User: The target is the N-terminal Rossmann domain of ketol-acid reductoisomerase from Listeria monocytogenes serovar 1/2a.

Target sequence: TKVYYEDAVKNNALEGKTVAVIGYGSQGHAHSQNLRDNGNNVIIGIREGKSAESARNDGFDVYSVSEAADKADVIMILLPDETQGETYENEIKPNLKAGNSLVFAHGFNIHFDVINPPSDVDVFLVAPKGPGHLVRRTFVEGGAVPSLFAIYQDATGNARDTALSYAKGIGATRAGVIET

Starting minibinder sequence: QDEEEVFEQLRELMVEQLRRLARRGENGGENPEEREELREMMRWFVEDFIELREIFEWRRRRQ

Modelled complex:
């Protein structure tokens, strides 16, 4: 069986890397705070507005989407599915570098070829199987919601380790991370 | 991983999560927020299996 828990991640593949969380809705809020609480370097990429101010009030460094993508090693896209394609093409894709990780919490845009990443980046899914406020609250309480991960593209040879380290970073290995 | 095996693994973990939320509601009484969380998680239960099928269909197309 391929369900991973806390002991499956021996070394943090996110060590020394910058994670950009794109979007600060319920999943963005949870991923960002959980990752930061676990000692990872997290920045927020978002357009100005109420959500940007919320992220600042929570103590994050906030950049435009384009700037965050340029600064990051790992880019998690937590925007509504219908807005991801345009934002990716205009703001994220021009800033991707060989060896970056492009990460999704819902696979629609990869599954249906809306987003077609360059061949020199890792592409994977880390999908908590619950609403973002529960992803955050269970983490604070010492637990988690279970998660799936899927590797869509492994350019570096390390995509699986990065995906599992991301999943641990948001707390998912406390409850089980299912390899698909 | 066999799609059926992954489906069963997800079902087991999600059922356990629903049980934890239900026990929490009993201790907290009739809190509207906790009831809404339980309903939301039940809705996610259905959507999770749809996403699993989409992942396996995507892999099959790549074959």
């Amino acid at each position: 069986t391929k369900v991973y828990y806390e002991d499956a991640v021996k070394n943090n593949a996110l060590e020394g890397k910058t994670v950009a969380v794109i979007g600060y809705g319920s999943q963005g809020h949870a991923h960002s705070q959980n990752l930061r609480d676990n000692g990872n370097n997290v920045i927020i990429g978002i357009r100005e507005g109420k959500s940007a101010e919320s992220a600042r009030n929570d103590g994050f460094d906030v950049y435009s989407v384009s700037e965050a993508a340029d600064k990051a090693d790992v880019i998690m896209i937590l925007l509504p599915d219908e807005t991801q394609g345009e934002t990716y093409e205009n703001e994220i894709k021009p800033n991707l570098k060989a060896g970056n990780s492009l990460v999704f919490a819902h696979g629609f845009n990869i599954h249906f070829d809306v987003i077609n990443p360059p061949s020199d980046v890792d592409v994977f899914l880390v999908a908590p199987k619950g609403p973002g406020h529960l992803v955050r609250r269970t983490f604070v309480e010492g637990g988690a919601v279970p998660s799936l991960f899927a590797i869509y593209q492994d350019a570096t040879g390390n995509a699986r380790d990065t995906a599992l380290s991301y999943a641990k970073g948001i707390g998912a290995t406390r409850a089980g991370v299912i390899e698909t | 991983q066999d799609e059926e095996e992954v489906f069963e693994q997800l079902r087991e973990l999600m059922v356990e999560q629903l049980r934890r939320l239900a026990r929490r509601g009993e201790n907290g009484g009739e809190n509207p927020e906790e009831r809404e969380e339980l309903r939301e998680m039940m809705r996610w239960f259905v959507e999770d299996f749809i996403e699993l099928r989409e992942i396996f269909e995507w892999r099959r197309r790549r074959q």

Reply: Nothing here is measured in an assay; every structure and every effect on binding is a model's prediction.

User: Leu10, in the binder's first helix, rests against the target's Ile178. Is Leu10 to Phe a gain or a loss for binding, in your view?

Reply: Seemingly neither; the prediction is a wash. The ring keeps Ile178 and also reaches the target's Lys129 and Leu148. There appears to be room for a larger hydrophobic residue but no reward, so the starting design remains the incumbent.

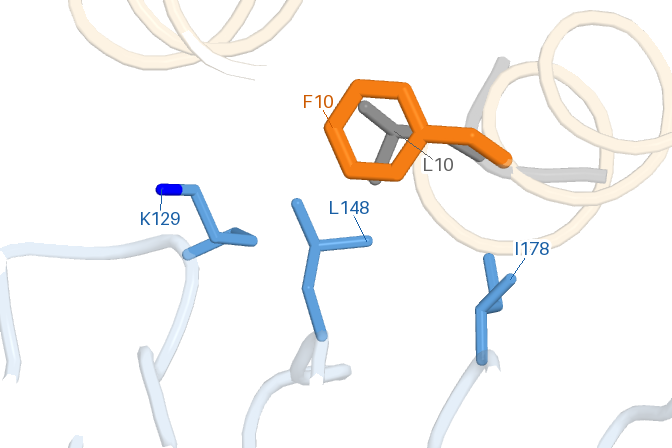
Leu10 to Phe beside Lys129, Leu148 and Ile178, with the old side chain gray, the new one orange and target residues blue. Here and below, any dashes link polar atoms that lie close in one sampled model; the text follows the consensus of the predictions, so the two can differ.

User: Met41, in the binder's second helix, touches the target's Gly130. Categorise the substitution Met41 to Tyr: affinity-enhancing, affinity-reducing or affinity-neutral.

Reply: Affinity-neutral, as modelled. Tyrosine retains Gly130, meets the target's Leu134 and hydrogen-bonds to the backbone of Lys129. The new bond may only repay the cost of taking polar groups away from water. Met41 stays.

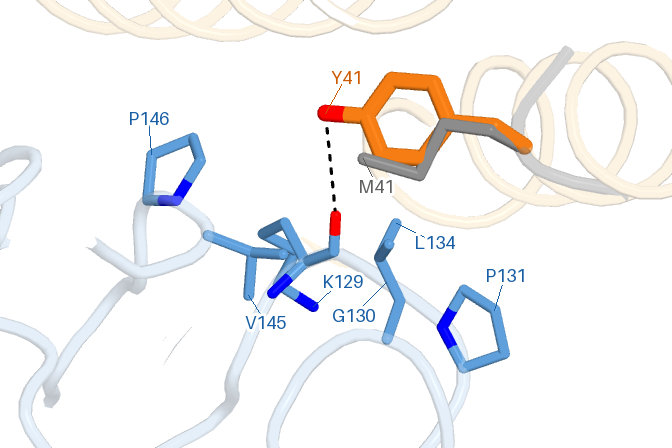
Met41 to Tyr near the target's Lys129, Gly130 and Leu134.

User: Also in the second helix, Glu40 lies against the target's Pro131, and Ile55 against its Leu125 and Ala150. Predict the effect of Glu40 to Thr with Ile55 to Gln on complex formation.

Reply: Complex formation is predicted to be disfavoured, and the pair is dropped. Thr40 still touches Pro131. Gln55 leaves its hydrophobic partners for the target's His111, Tyr152 and Thr180, hydrogen-bonding to the last. Giving up nonpolar packing is a plausible cost, though the substitutions cannot be judged separately.

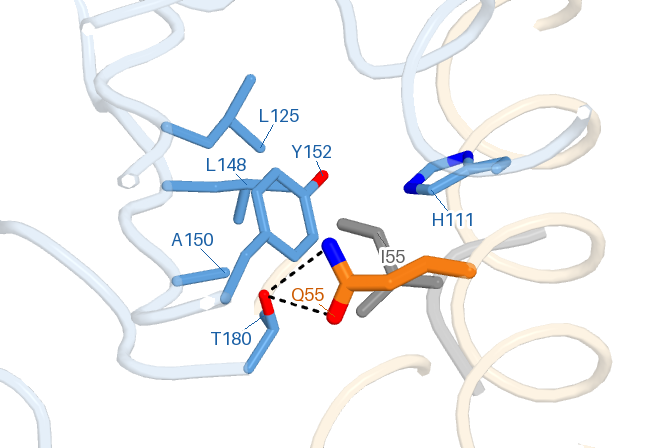
Ile55 to Gln among the target's His111, Leu125, Ala150, Tyr152 and Thr180.

User: Characterise the binding outcome of Ile55 to Arg alone, again replacing the side chain that meets Leu125 and Ala150.

Reply: Severely impaired binding is predicted, so Ile55 stays. The model finds no reliable placement for the binder, leaving no contacts to interpret. A long, charged side chain probably suits this hydrophobic patch poorly, which would also fit the result with polar glutamine.

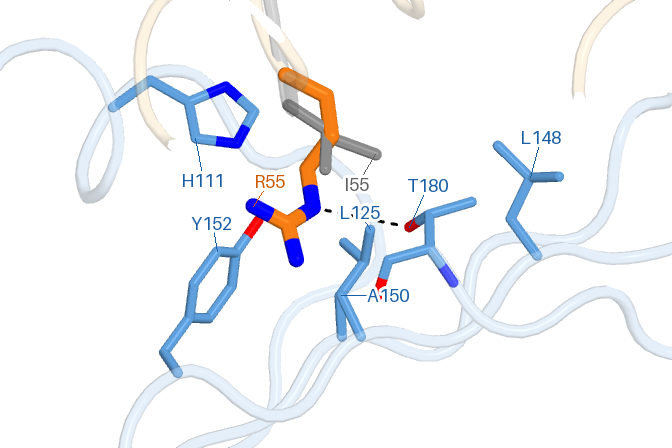
Ile55 to Arg, with the target's Leu125, Leu148 and Ala150.

User: I only have budget for variants that improve binding. Gln9, in the first helix, touches the target's Val3 and Ile178. Does Gln9 to Ala qualify?

Reply: It doesn't; predicted binding is flat, and the incumbent stands. Alanine loses Val3 but still reaches Ile178, suggesting that the outer part of the glutamine contributes little.

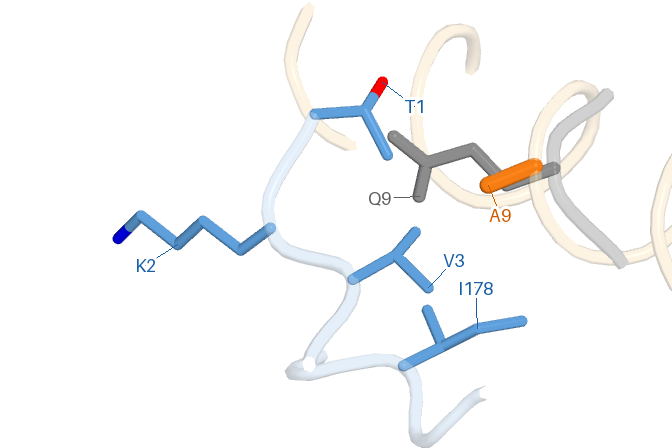
Gln9 to Ala beside the target's Val3 and Ile178.

User: Glu37, in the second helix, hydrogen-bonds to the target's His133, leans on Leu134 and forms a salt bridge with Arg137. Is Glu37 to Phe a gain or a loss?

Reply: Seemingly a large loss, going by the prediction. The ring lies against Leu134, Arg137 and Thr138 but can make neither the hydrogen bond nor the salt bridge. Packing apparently cannot replace a carboxylate beside these polar target residues, and Glu37 is retained.

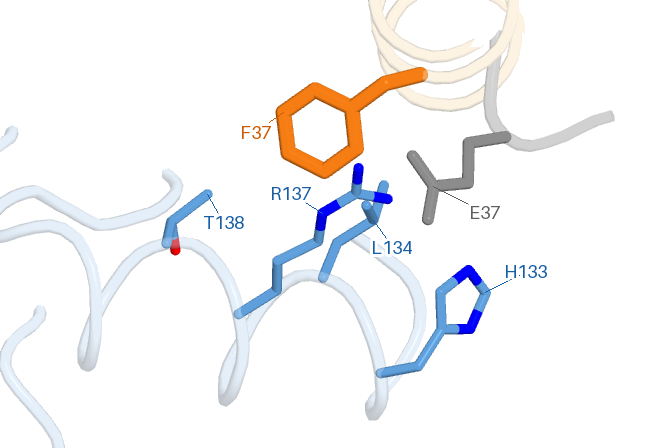
Glu37 to Phe by the target's His133, Leu134, Arg137 and Thr138.

User: Gln1, at the binder's N-terminal tip, touches the target's Lys2. How would you categorise Gln1 to Ala for affinity?

Reply: Affinity-neutral in the model. Alanine touches the target's Thr1 instead, and the binder's Arg59 adds contact with Thr180. A chain end is probably too mobile for its side chain to matter much. The incumbent is unchanged.

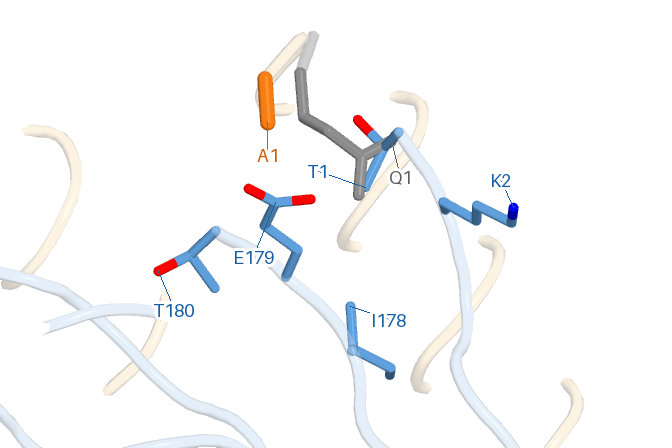
Gln1 to Ala near the target's Thr1 and Lys2.

User: The binder's Arg24 pairs with the target's Glu141 while sitting near the like-charged Arg137. Met41 touches Gly130, and Asp48 forms a salt bridge with Lys129. Predict how Arg24 to Tyr, Met41 to Ile and Asp48 to Glu together affect complex formation.

Reply: It is predicted to be strongly disfavoured, with no dependable bound arrangement, and none is kept. The variant removes a charge pair, puts a β-branched residue into a helix and lengthens an acidic side chain. Any of these could be responsible.

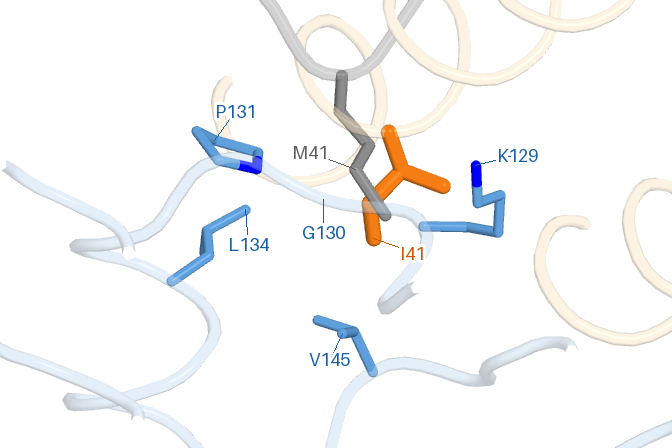
Met41 to Ile near the target's Lys129, Gly130 and Leu134.

User: In the second helix, Trp44 covers the target's Lys129, Gly130 and Pro131, while Phe45 makes no lasting contact with the target. Characterise the outcome of Trp44 to Gly with Phe45 to Met.

Reply: Improved binding is predicted, and this variant becomes the incumbent. Neither new residue holds a steady contact with the target, and Met41 loses Gly130, so the contacts do not explain the gain. The bulky indole may have crowded the target's loop, or Met45 may help the binder's helices settle together; neither substitution can take the credit alone.

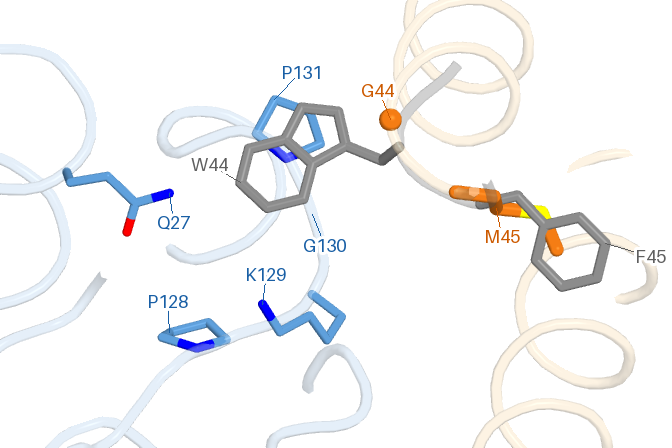
Trp44 to Gly and Phe45 to Met, with the target's Lys129, Gly130 and Pro131.

User: In this incumbent, Asp48 still makes its salt bridge with the target's Lys129. Does Asp48 to Gly qualify for my budget?

Reply: It doesn't; computed binding is level, so Asp48 stays for now. Glycine only grazes Lys129 and Leu148. Meanwhile the binder's Met41 gains the target's Leu134 and Val145, and Glu51 gains Leu125, although Leu21 loses Leu134. The salt bridge seems dispensable, perhaps offset by this repacking.

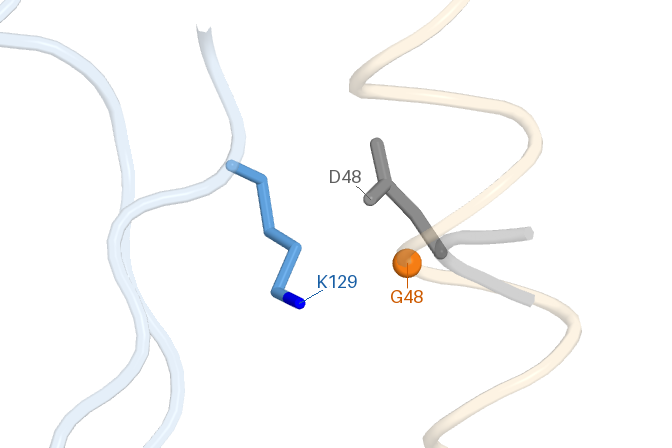
Asp48 to Gly beside the target's Lys129.

User: What about Asp48 to Glu on its own, replacing that same partner of Lys129: gain or loss?

Reply: Seemingly a heavy loss in predicted binding, and it is discarded. The salt bridge survives, but the binder shifts. Its Glu51 gains a hydrogen bond to the target's His106 while losing both its bond to the Gly107 backbone and its own pairing with Lys129, and Leu52 leaves Thr180. Since glycine is tolerated, the extra length is the likely trouble. It may also have hurt the earlier variant containing Glu48.

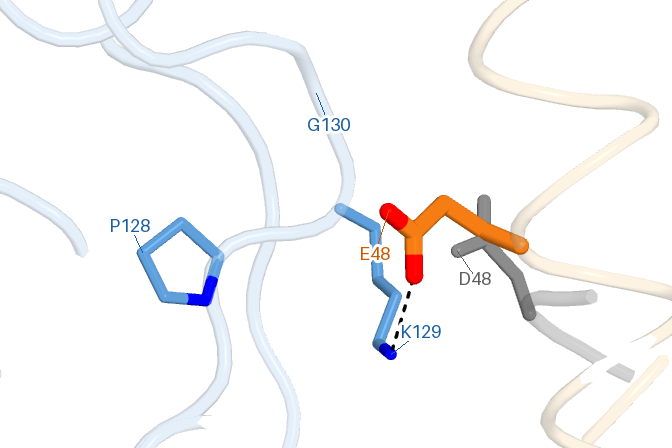
Asp48 to Glu by the target's Pro128, Lys129 and Gly130.

User: Along the second helix, Glu40 touches the target's Pro131, Glu54 meets His111 and Phe112, and Arg59 hydrogen-bonds to the Thr180 backbone. Categorise Glu40 to Ile, Glu54 to Gly and Arg59 to Met, made together.

Reply: Strongly affinity-reducing, by prediction, so the incumbent holds. No trustworthy pose emerges. Methionine cannot reproduce arginine's side-chain hydrogen bond, and another glycine could loosen the helix, but the cause cannot be assigned to one position.

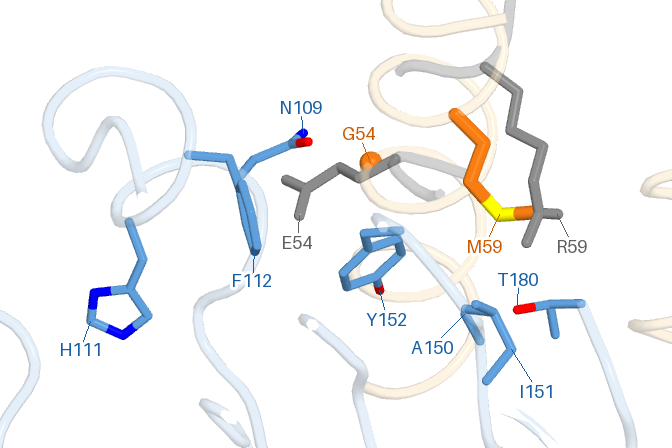
Arg59 to Met and Glu54 to Gly, with the target's His111, Phe112 and Thr180.

User: Asp48 pairs with the target's Lys129, Leu52 touches Thr180, and Glu54 lies against His111 and Phe112. What do you predict for complex formation with Asp48 to Gly, Leu52 to Ile and Glu54 to Ala?

Reply: It is predicted to be favoured, and all three enter the incumbent. Gly48 skims Lys129 and Leu148, Ile52 settles against Leu148, and Ala54 keeps His111. Met41 and Glu51 gain the same hydrophobic partners as with Gly48 alone. Because that substitution was neutral, the gain presumably needs Ile52, Ala54 or the combination. Isoleucine offers a nonpolar match for Leu148, and alanine favours a helix.

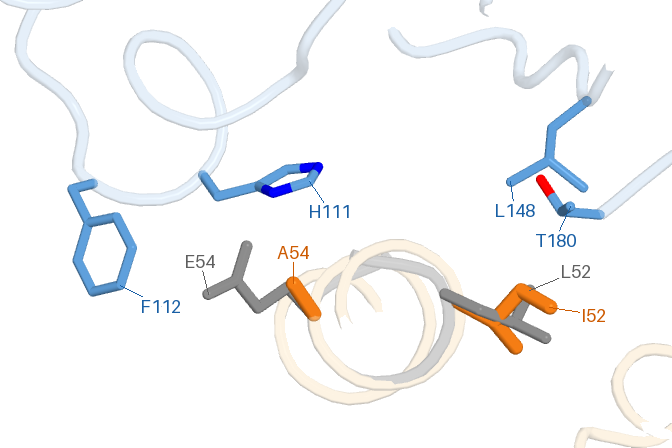
Glu54 to Ala and Leu52 to Ile, with the target's His111, Phe112, Leu148 and Thr180.

User: In the first helix, Glu5 forms a salt bridge with the target's Lys2, and Leu21 touches Leu134. Characterise Glu5 to Asp with Leu21 to Ala.

Reply: Unchanged binding is predicted, and neither is adopted. Both shorter side chains lose steady contact with the target. The binder's Arg24 also gives up its salt bridge with Glu141, along with its unfavourable closeness to Arg137. These interactions seem to be peripheral or to cancel out.

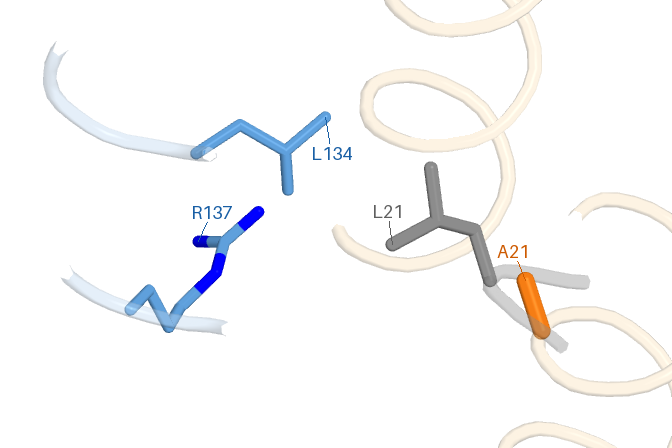
Leu21 to Ala near the target's Leu134 and Arg137.

User: Gln17, in the first helix, now touches only the target's Pro146. Does Gln17 to Phe earn a place in my budget?

Reply: It qualifies; predicted binding goes up, making this the incumbent. The ring keeps Pro146 and adds Thr138 and Val145, while the binder's Leu10 regains Leu148 and Met41 regains Gly130. An aromatic side chain probably covers this largely nonpolar surface better than an amide does. As the only substitution, Phe17 can be credited with the gain.

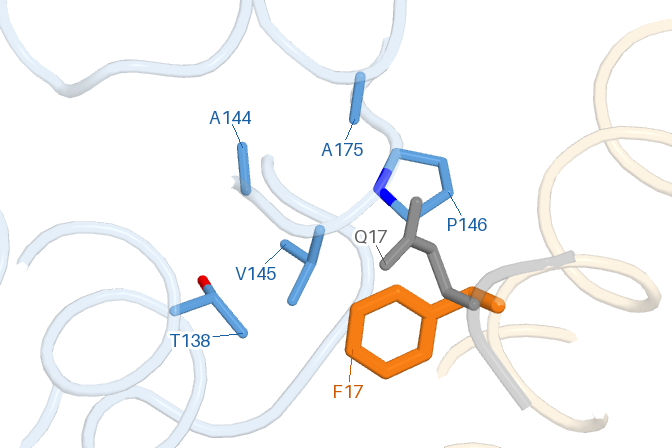
Gln17 to Phe against the target's Thr138, Val145 and Pro146.

User: Leu10 lies against the target's Leu148 and Ile178, whereas Ala22 in the first helix and Gly28 in the binder's loop have no stable target contact. Are Leu10 to Phe, Ala22 to Leu and Gly28 to Arg together a gain or a loss?

Reply: Seemingly neither; the model calls it even, so the incumbent stays. Phe10 again reaches Lys129, and Leu22 and Arg28 remain uninvolved. The binder's Gln1, Val6 and Gln9 lose contacts near the target's C-terminus. As before, a larger ring at position 10 appears to bring no net benefit.

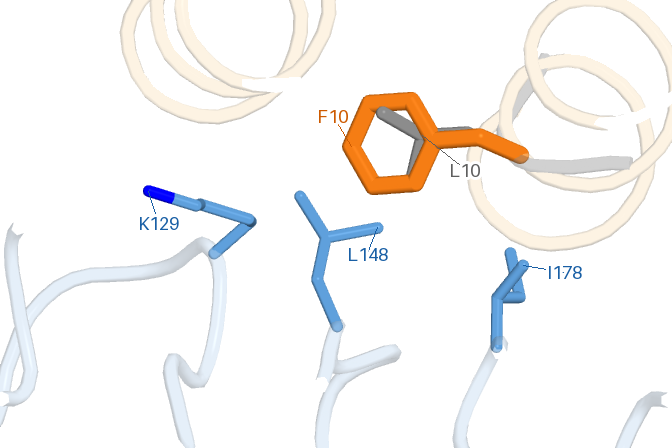
Leu10 to Phe among the target's Lys129, Leu148 and Ile178.

User: Glu37 touches the target's His133 and Leu134 and pairs with Arg137. Glu51 hydrogen-bonds to the Gly107 backbone and lies along Leu125 and Leu148. Categorise Glu37 to Lys with Glu51 to Lys.

Reply: Sharply affinity-reducing, as computed, with no credible docking, and both glutamates stay. Lys37 would face the positive Arg137, and Lys51 could not accept a hydrogen bond from the backbone. Either charge reversal might be enough, but this variant does not separate them.

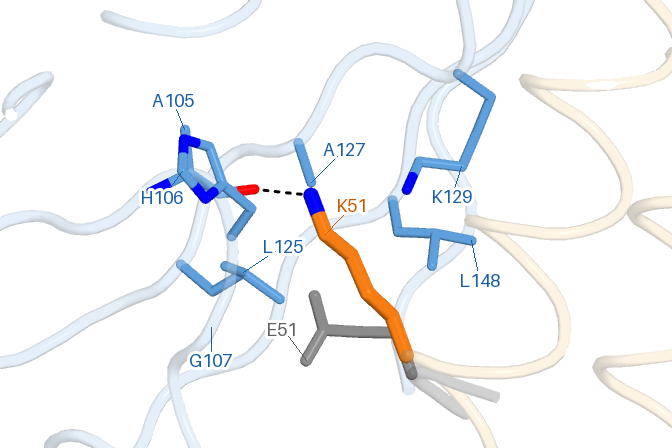
Glu51 to Lys near the target's Gly107, Leu125, Lys129 and Leu148.

User: Which design is best overall, and what does this target want from a binder?

Reply: The best is the incumbent carrying Gln17 to Phe, Trp44 to Gly, Phe45 to Met, Asp48 to Gly, Leu52 to Ile and Glu54 to Ala. It is predicted to bind far better than the starting design, with a confidently modelled interface.

Final sequence: QDEEEVFEQLRELMVEFLRRLARRGENGGENPEEREELREMMRGMVEGFIEIRAIFEWRRRRQ

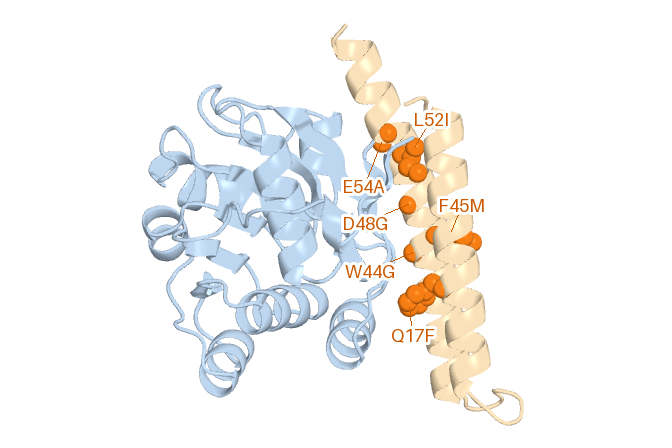
The whole final complex, with the target pale blue, the binder pale orange and side chains that differ from the start as orange spheres.

The predictions favour hydrophobic side chains along both binder helices. In the first, Leu10 and Leu13 cover the target's Ile178, and Phe17 lies on Thr138, Val145 and Pro146. In the second, Met41 meets Leu134 and Val145, Ile52 meets Leu148, and Ile55 meets Ala150 and Thr180. Trp58 rests on Ile110, His111 and Tyr152, though like Leu13 it is never varied.

They also favour keeping glutamate at binder position 37, opposite Arg137, and probably at 51, bonded to the Gly107 backbone. Near the target's Lys129 loop, small residues seem to suit binder positions 44 and 48, although the glycines bring gains only alongside other substitutions. Positions 1, 5, 9 and 21 appear tolerant of shorter side chains.

The predictions argue against a polar or charged residue at 55, losing the acid at 37, lengthening Asp48 to glutamate, and reversing the charges at 37 and 51 together.